# Antibody variants against the small subunit of exodeoxyribonuclease 7

The target is the small subunit of exodeoxyribonuclease 7 from Alphaproteobacteria.

Target sequence: MNEQPVEQMDFETALAELETIVRTLEQGDEPLDRSIALYQRAETLKKHCETRLKSARERIEKITLDADGNPAGAEPFDAG

Starting antibody Fv, heavy (VH) and light (VL) chains: VH: EVQLVQSGAEVKKPGSSVKVSCKASGGFFLLLVISWVRQAPGQGLEWMGAISPLYELINYAQKFQGRVTITADESTSTAYMELSSLRSEDTAVYYCARQLVLEPDPNNWGQGTLVTVSS VL: NFMLTQPHSVSESPGKTVTISCTRSSGNIGSSPLQWYQQRPGSAPTTVIYEGSKRPSGVPDRFSGSIDSSSNSASLTISGLKTEDEADYYCQSYGSSSLVMIFGGGTKLTVL

Co-folded model of the target and the binder:
Amino acid sequence: MNEQPVEQMDFETALAELETIVRTLEQGDEPLDRSIALYQRAETLKKHCETRLKSARERIEKITLDADGNPAGAEPFDAG
Amino acid sequence: EVQLVQSGAEVKKPGSSVKVSCKASGGFFLLLVISWVRQAPGQGLEWMGAISPLYELINYAQKFQGRVTITADESTSTAYMELSSLRSEDTAVYYCARQLVLEPDPNNWGQGTLVTVSS
Amino acid sequence: NFMLTQPHSVSESPGKTVTISCTRSSGNIGSSPLQWYQQRPGSAPTTVIYEGSKRPSGVPDRFSGSIDSSSNSASLTISGLKTEDEADYYCQSYGSSSLVMIFGGGTKLTVL
Repeated sequence: MNEQPVEQMDFETALAELETIVRTLEQGDEPLDRSIALYQRAETLKKHCETRLKSARERIEKITLDADGNPAGAEPFDAG
Repeated sequence: EVQLVQSGAEVKKPGSSVKVSCKASGGFFLLLVISWVRQAPGQGLEWMGAISPLYELINYAQKFQGRVTITADESTSTAYMELSSLRSEDTAVYYCARQLVLEPDPNNWGQGTLVTVSS
Repeated sequence: NFMLTQPHSVSESPGKTVTISCTRSSGNIGSSPLQWYQQRPGSAPTTVIYEGSKRPSGVPDRFSGSIDSSSNSASLTISGLKTEDEADYYCQSYGSSSLVMIFGGGTKLTVL
């Protein structure tokens, strides 16, 4: 288990660990106690990733728009 | 295990719309890229578009641009594909497929939804 | 974007080995992850190879995948053919992003 506290992790590191945990849980081979611990950490990492990404979007939306007022790149949508 | 369960078969008239749902089990819907792929009778797999809830991004195949709308609802872990202005050639089995956003894990596929367009 | 070309059909006898090719039209085939799907009649596709050569859990080791950069192609090899291997096989890779799937046209495998 990663010993770094989640709140100190940057987005990329947190997302990579989260995906590793999700793959491990999807295989279904872990003992119950470890599966519970992994799931709890995954939920914490998920919330951390959501927070980091929302903060980044708010900053980018305020600073950079194209001449037509749209974010650069692929089509954005509201995930709700 | 992880499963994708799609809505049931539909029979539609030309000119109408259809909305197919794809519910993902497993509880980590935010991390999925959900793709929609169709297969007309006797034909190959045709990609229609994909959605990444995490990045809040959508991409559509040019062939379907303007007729297809893909959405996602994290609270119900469900993705949707709506195809409008239906024609007989839209008769096909419509599949959803998933992968994790960072790595191409083996795609899991839904069971398919047959949409029949007939007058 | 690019195209993935597969033979329309291949056939071989039980117990033998067959190879299905998947050739990329432009750009390096190794630059994007490549998958192979098996689709039996009336069923959804299932992954038999991902990232060029990896097998999902439950897929027999007689299925193998490889990438050949010199011919810009991928290969699915099925050894010890069984009648249940009779299916359509599709290769698939990604275009400009992981949001863009690109499929080969499919190969019908007949086990005679």

Numbering is sequential along each chain. The site lies on the target's helices, where F11, L15, L18, V22, Y39, A42 and L53 offer a largely nonpolar surface alongside charged E19, R23, E26, K46, E50 and R57.

All structures and binding effects described here are computed, and none has been measured. Each variant is built on and compared with the baseline, meaning the best design up to that point.

## 1. Heavy L30Q

Q: Heavy L30, in CDR-H1, rests against target K46 and E50. What happens when it becomes glutamine?

A: The replacement is expected to reduce affinity, so the starting design remains the baseline. The variant has no reliable pose. Leucine may suit the nonpolar stems of these charged residues better than a polar amide does.

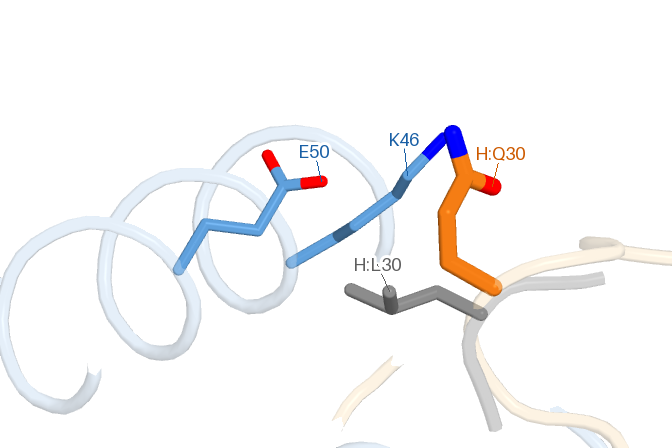
Overlay of heavy L30Q near target K46 and E50, with the old side chain gray, the new one orange and target residues blue. Each close-up shows one of several predicted models, with close polar atoms joined by dashes; the discussion ignores those that don't recur across predictions.

## 2. Heavy L54R/I58L

Q: In CDR-H2, heavy L54 touches target L15 and L53, while heavy I58 has no consistent contact. How do arginine at 54 and leucine at 58 fare?

A: Together they are expected to reduce affinity, and neither is kept. The new pose is uncertain. Placing a charge against two leucines could be costly, but the effects of the two replacements cannot be separated.

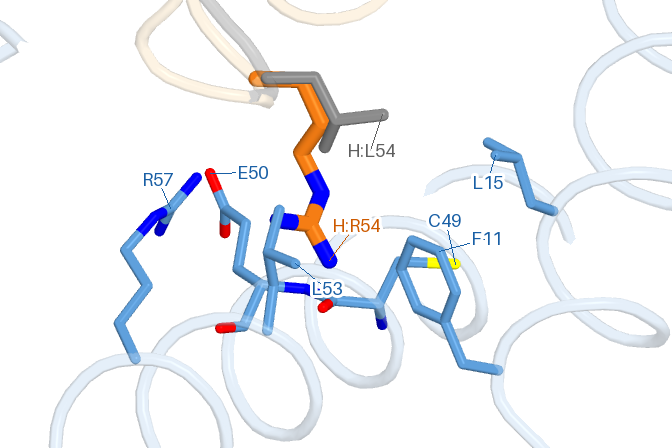
Overlay of heavy L54R near target F11, L15, L53 and R57.

## 3. Heavy L102D

Q: Heavy L102, in CDR-H3, lies against target L15, A16 and E19 and makes a backbone hydrogen bond to E19. What does aspartate do here?

A: It is expected to reduce affinity, and leucine stays. No dependable pose emerges. Aspartate probably gives up nonpolar contact while bringing a negative charge close to that of target E19.

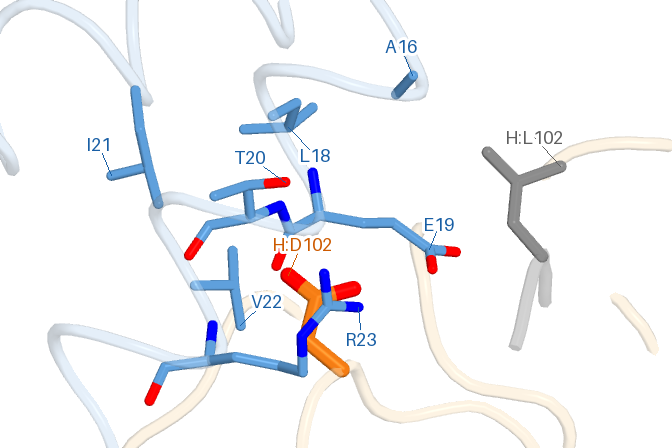
Overlay of heavy L102D near target A16, E19 and R23.

## 4. Heavy E103S

Q: Heavy E103, in CDR-H3, forms a salt bridge with target R23. What if serine takes its place?

A: This is expected to enhance affinity, and heavy E103S enters the baseline. The pose shifts, and serine hydrogen-bonds to target R23. An exposed salt bridge is often worth little because water already stabilizes both charges, and the shorter side chain may let the loop settle better against the helix.

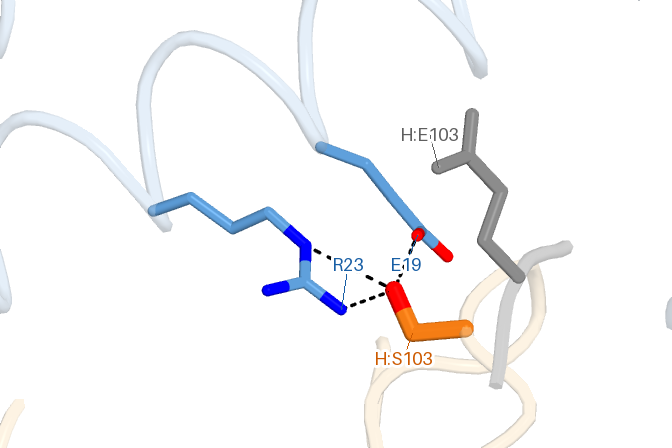
Overlay of heavy E103S beside target E19 and R23.

## 5. Heavy V101R

Q: In this baseline, heavy V101 of CDR-H3 touches target L15 and makes a backbone hydrogen bond to E19. How does arginine compare?

A: Arginine is expected to reduce affinity, so valine remains. The variant cannot be placed with confidence. Although target E19 offers an opposite charge, a compact nonpolar side chain may fit better beside L15.

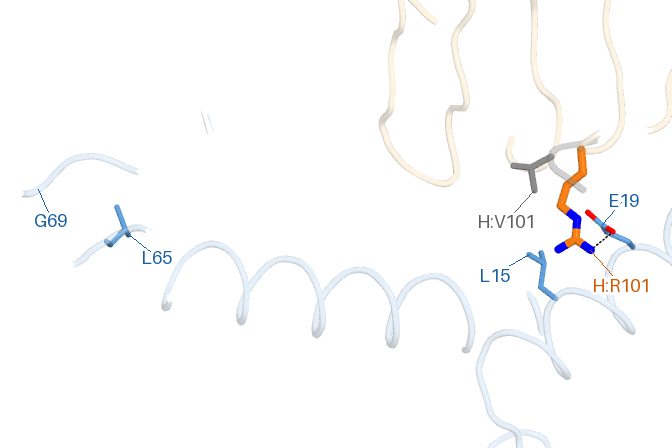
Heavy V101R with target L15, E19, L65 and G69.

## 6. Heavy L100D

Q: Heavy L100, in CDR-H3, sits against target E19, V22 and R23. What follows from replacing it with aspartate?

A: A large reduction in affinity is expected, and the baseline stands. With no trustworthy pose, the cause can only be inferred: aspartate would cover target V22 poorly and could repel E19, despite the positive R23 nearby.

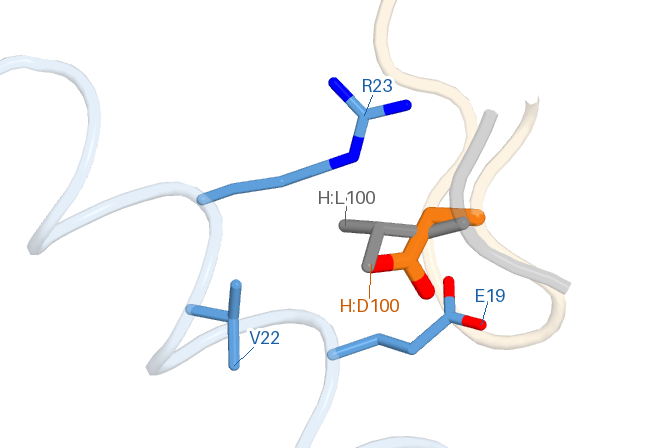
Overlay of heavy L100D near target E19, V22 and R23.

## 7. Light P33Y/S98G

Q: Neither light P33 in CDR-L1 nor light S98 in CDR-L3 consistently touches the target. What happens when they become tyrosine and glycine, respectively?

A: The pair is expected to reduce affinity greatly and is not carried forward. The pose is unresolved, and contacts do not explain the result. Removing a proline and adding a glycine can each loosen a loop, so the effect may be indirect.

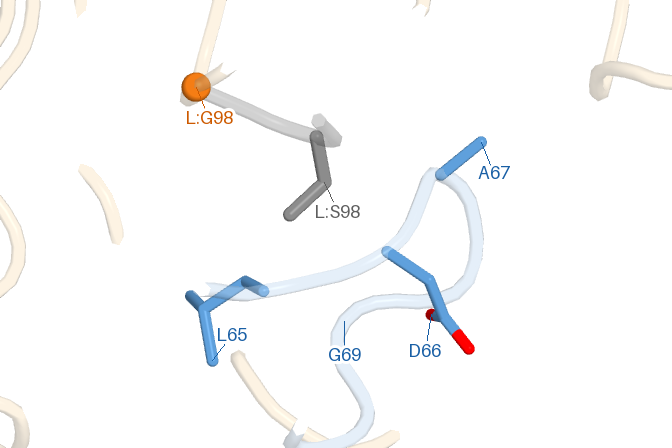
Overlay of light S98G near target L65, D66, A67 and G69.

## 8. Heavy F28M

Q: Heavy F28, in CDR-H1, nestles among target L18, V22, Y39, A42 and E43. What is the effect of methionine?

A: It is expected to reduce affinity, so phenylalanine is retained. Methionine keeps the contact with target L18 and reaches K46, but loses the others. A broad, rigid ring seems to fill this space better than a thin, flexible chain.

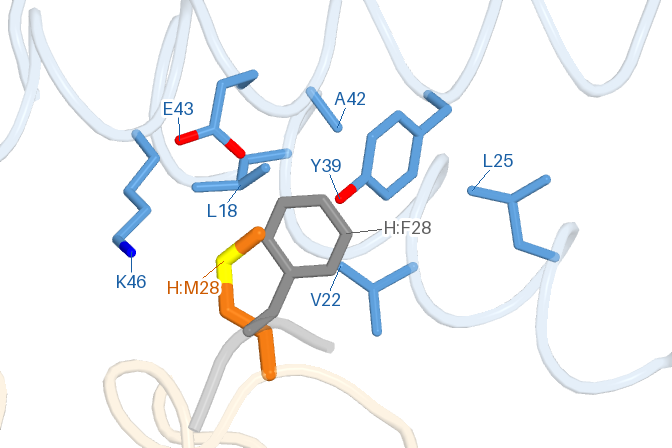
Heavy F28M among target L18, V22, Y39, A42, E43 and K46.

## 9. Heavy Q99R

Q: Heavy Q99, in CDR-H3, makes no lasting contact with the target. How does the design respond to arginine?

A: Enhanced affinity is expected, and heavy Q99R joins E103S in the baseline. Arginine makes no lasting contact either, but the pose shifts and backbone hydrogen bonds appear between heavy Y55 and target R57 and between heavy S103 and target E19. The benefit is probably indirect, perhaps arising from loop shape or overall charge.

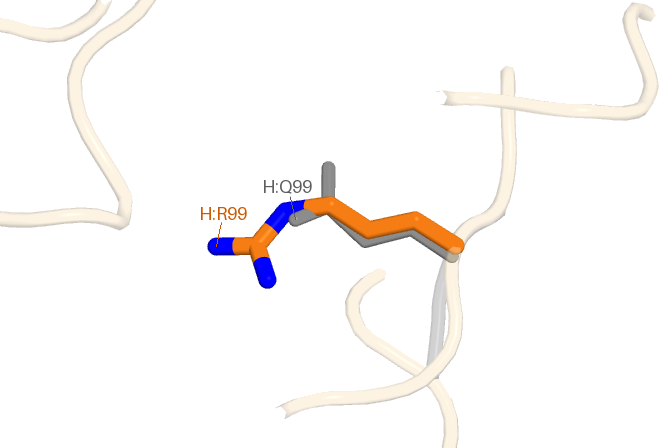
Heavy Q99R, with no target residue near enough to be drawn.

## 10. Heavy Y55W

Q: Heavy Y55, in CDR-H2, leans on target F11 and L53 and has a backbone hydrogen bond to R57. What does tryptophan do?

A: Predicted affinity is about the same, and the baseline keeps tyrosine. In a shifted pose, tryptophan touches target F11, A56, R57 and I60, and heavy P53 gains a backbone hydrogen bond to target R57. Meanwhile, target K46 loses its contact with heavy L30 and its salt bridge with heavy E74, and heavy V101 leaves target L15. The gains and losses plausibly cancel.

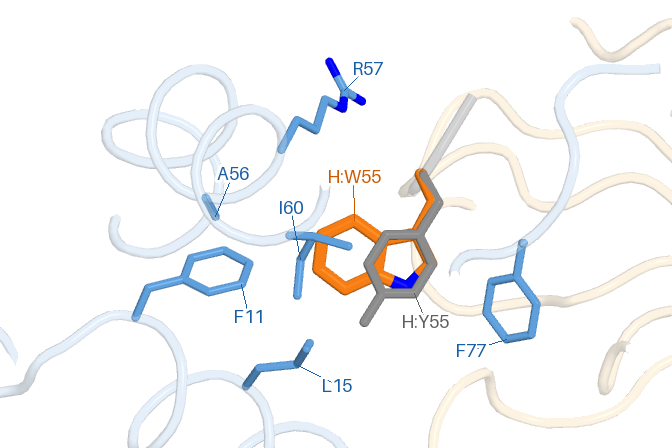
Overlay of heavy Y55W near target F11, A56, R57 and I60.

## 11. Heavy L31Y

Q: Heavy L31, in CDR-H1, meets target L18 and V22. What if it becomes tyrosine?

A: This replacement is expected to reduce affinity sharply and is set aside. Tyrosine touches target L15, L18 and K46 as the pose moves. CDR-H2 picks up contacts with target F11, I60 and F77, but heavy F28 loses target L18 and Y39, and heavy L30 loses target K46. The bulky ring appears to pry its neighbors away from their places.

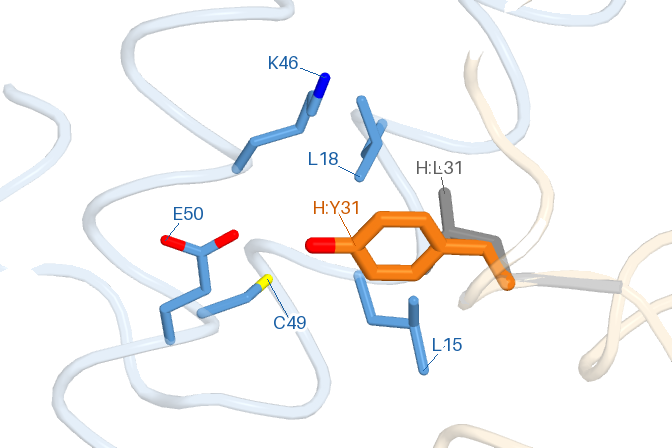
Overlay of heavy L31Y near target L15, L18 and K46.

## 12. Heavy L30I/L31I

Q: Heavy L30 touches target K46 and E50, and heavy L31 touches target L18 and V22. How does isoleucine fare at both CDR-H1 positions?

A: The pair is expected to enhance affinity, and both replacements enter the baseline. Heavy I30 touches only target K46, while heavy I31 keeps target L18 and V22 and adds E19. Elsewhere, heavy Y55 loses its backbone hydrogen bond to target R57, and heavy L100 loses target V22. Isoleucine branches closer to the backbone and may fit more snugly, though this variant alone cannot show which position matters.

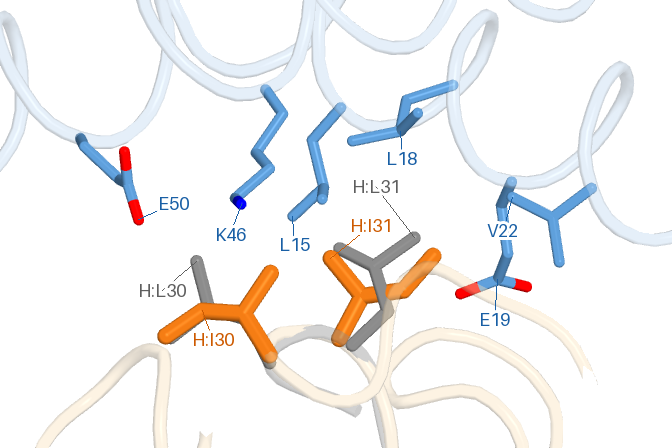
Heavy L30I/L31I with target L18, E19, V22, K46 and E50.

## 13. Heavy I30L

Q: Heavy I30 rests on target K46. What happens if it returns to leucine while heavy I31 stays?

A: Affinity is expected to be essentially unchanged, so the baseline keeps isoleucine. Leucine touches target K46 and regains E50, while heavy F28 loses its contact with target K46. Since either residue serves at heavy position 30, L31I probably supplies the pair's benefit.

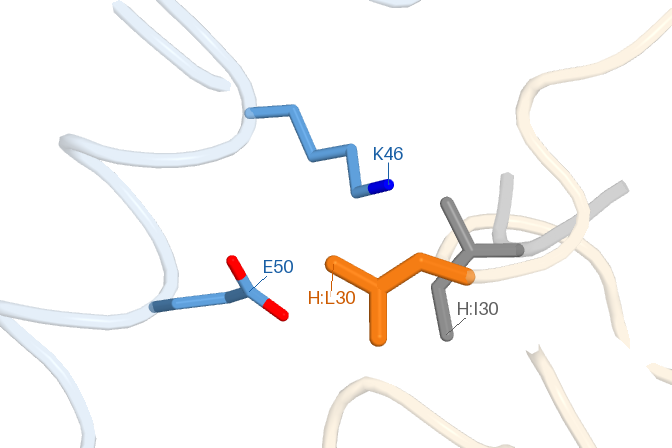
Heavy I30L beside target K46 and E50.

## 14. Heavy L100N

Q: Heavy L100, in CDR-H3, now lies against target E19 and R23. How does asparagine compare?

A: It is expected to reduce affinity greatly, and leucine stays. The model gives no reliable pose. Because neutral asparagine and charged aspartate both fare badly, repulsion alone is an unlikely explanation. The position seems to need leucine's nonpolar bulk against the stems of the target's side chains.

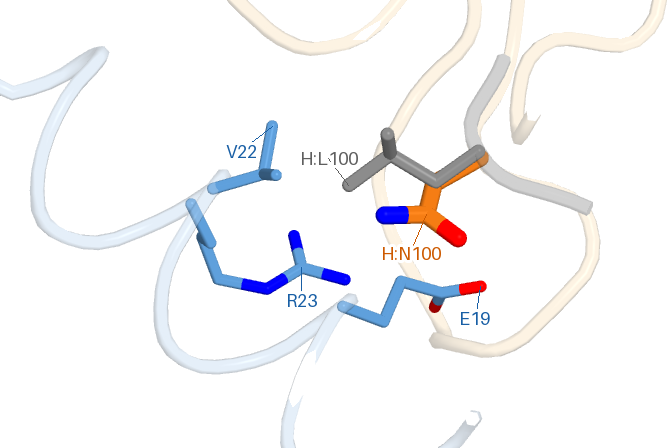
Overlay of heavy L100N near target E19, V22 and R23.

## 15. Heavy Y55L

Q: The ring of heavy Y55, in CDR-H2, contacts target F11 and L53. What does leucine do in its place?

A: Reduced affinity is expected, so tyrosine remains. Leucine only grazes those two residues, although heavy L54 gains contact with target F11. Taken with the tolerance for tryptophan, this suggests that a large aromatic side chain is needed to reach across this patch.

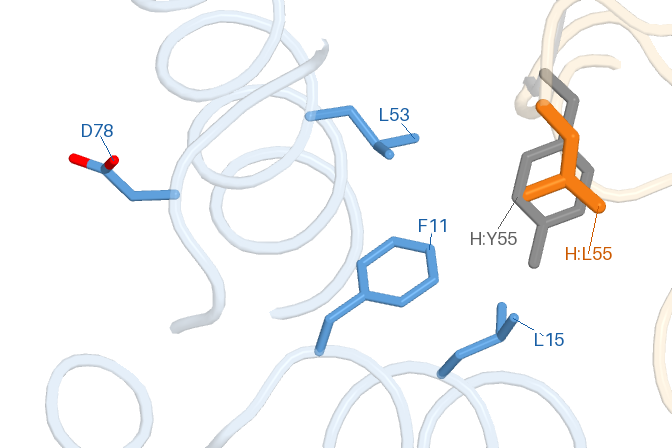
Heavy Y55L with target F11, L15 and L53.

## 16. Heavy L54F/L102Y

Q: Heavy L54 in CDR-H2 touches target L15 and L53, and heavy L102 in CDR-H3 touches target L15, A16 and E19. What if they become phenylalanine and tyrosine, respectively?

A: Together they are expected to reduce affinity by a wide margin, and neither is adopted. Both positions keep their contacts, including the backbone hydrogen bond to target E19. Phenylalanine adds target F11 and C49, and tyrosine adds target E12. Backbone hydrogen bonds also form from heavy E1 to target E26 and from heavy Y55 to target R57, but heavy I31 loses target V22 and heavy Y55 loses target F11. These contacts do not readily explain so large a drop, though either ring might crowd its neighbors.

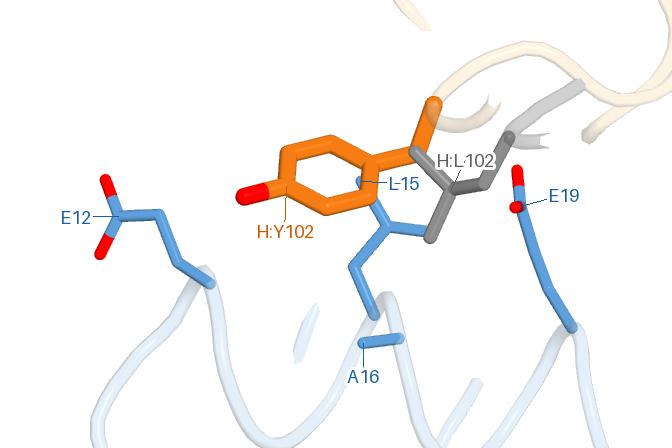
Heavy L102Y with target E12, L15, A16 and E19.

## 17. Heavy Y55W/L100H

Q: Heavy Y55 in CDR-H2 meets target F11 and L53, and heavy L100 in CDR-H3 meets target E19 and R23. How does tryptophan at 55 combine with histidine at 100?

A: The combination is expected to reduce affinity steeply, leaving the baseline as it is. Its pose is uncertain. Histidine is the likelier cause, given the tolerance for heavy Y55W in an earlier baseline and the cost of other polar residues at heavy position 100, but it is not tested alone.

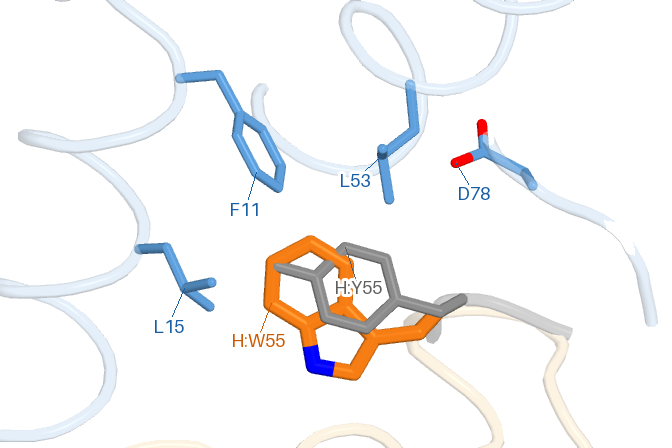
Overlay of heavy Y55W near target F11, L15 and L53.

## The final design

The best design overall is variant 12, which carries heavy L30I/L31I/Q99R/E103S. Together these replacements are expected to enhance affinity greatly over the start, and the interface is predicted with moderate confidence.

Final sequence: VH: EVQLVQSGAEVKKPGSSVKVSCKASGGFFIILVISWVRQAPGQGLEWMGAISPLYELINYAQKFQGRVTITADESTSTAYMELSSLRSEDTAVYYCARRLVLSPDPNNWGQGTLVTVSS VL: NFMLTQPHSVSESPGKTVTISCTRSSGNIGSSPLQWYQQRPGSAPTTVIYEGSKRPSGVPDRFSGSIDSSSNSASLTISGLKTEDEADYYCQSYGSSSLVMIFGGGTKLTVL

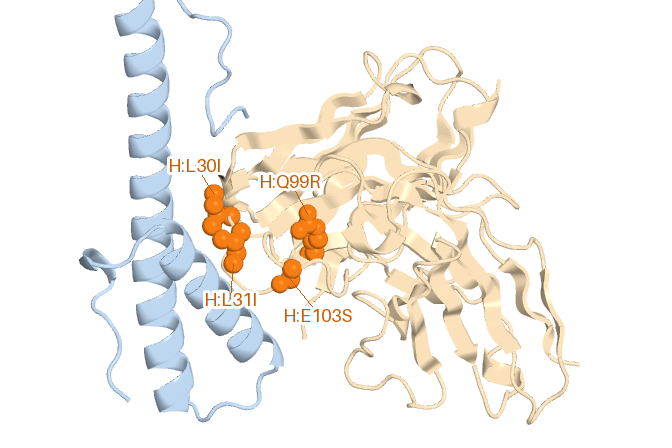
The whole final complex, with the target pale blue, the binder pale orange and side chains that differ from the start as orange spheres.

## What this target wants from a binder

The predictions favor a closely fitted, mostly nonpolar surface formed by the heavy-chain loops. Aromatic rings suit two places: heavy F28 among target L18, V22, Y39 and A42, and tyrosine or tryptophan at heavy position 55 beside target F11. Aliphatic side chains suit the rest, with leucine or isoleucine at heavy 30, isoleucine at heavy 31, heavy L54 against target L15 and L53, and heavy L100, V101 and L102 along the target helix from L15 to R23.

Among polar contacts, the favored design has CDR-H3 backbone hydrogen bonds to target E19 and a small hydrogen-bonding residue, heavy S103, beside target R23. Arginine is favored at heavy 99 without steady contact of its own. Heavy E56, E74 and R98 form modelled salt bridges with target R57, K46 and E26, respectively, though no variant replaces them.

The predictions argue against polar or charged replacements at the aliphatic positions, above all heavy 100, and against tyrosine at heavy 31 or giving up the rings at heavy 28 and 55. They also disfavor the pairs heavy L54F/L102Y and light P33Y/S98G: added contacts need not enhance predicted affinity, and residues outside the interface are not necessarily free to change.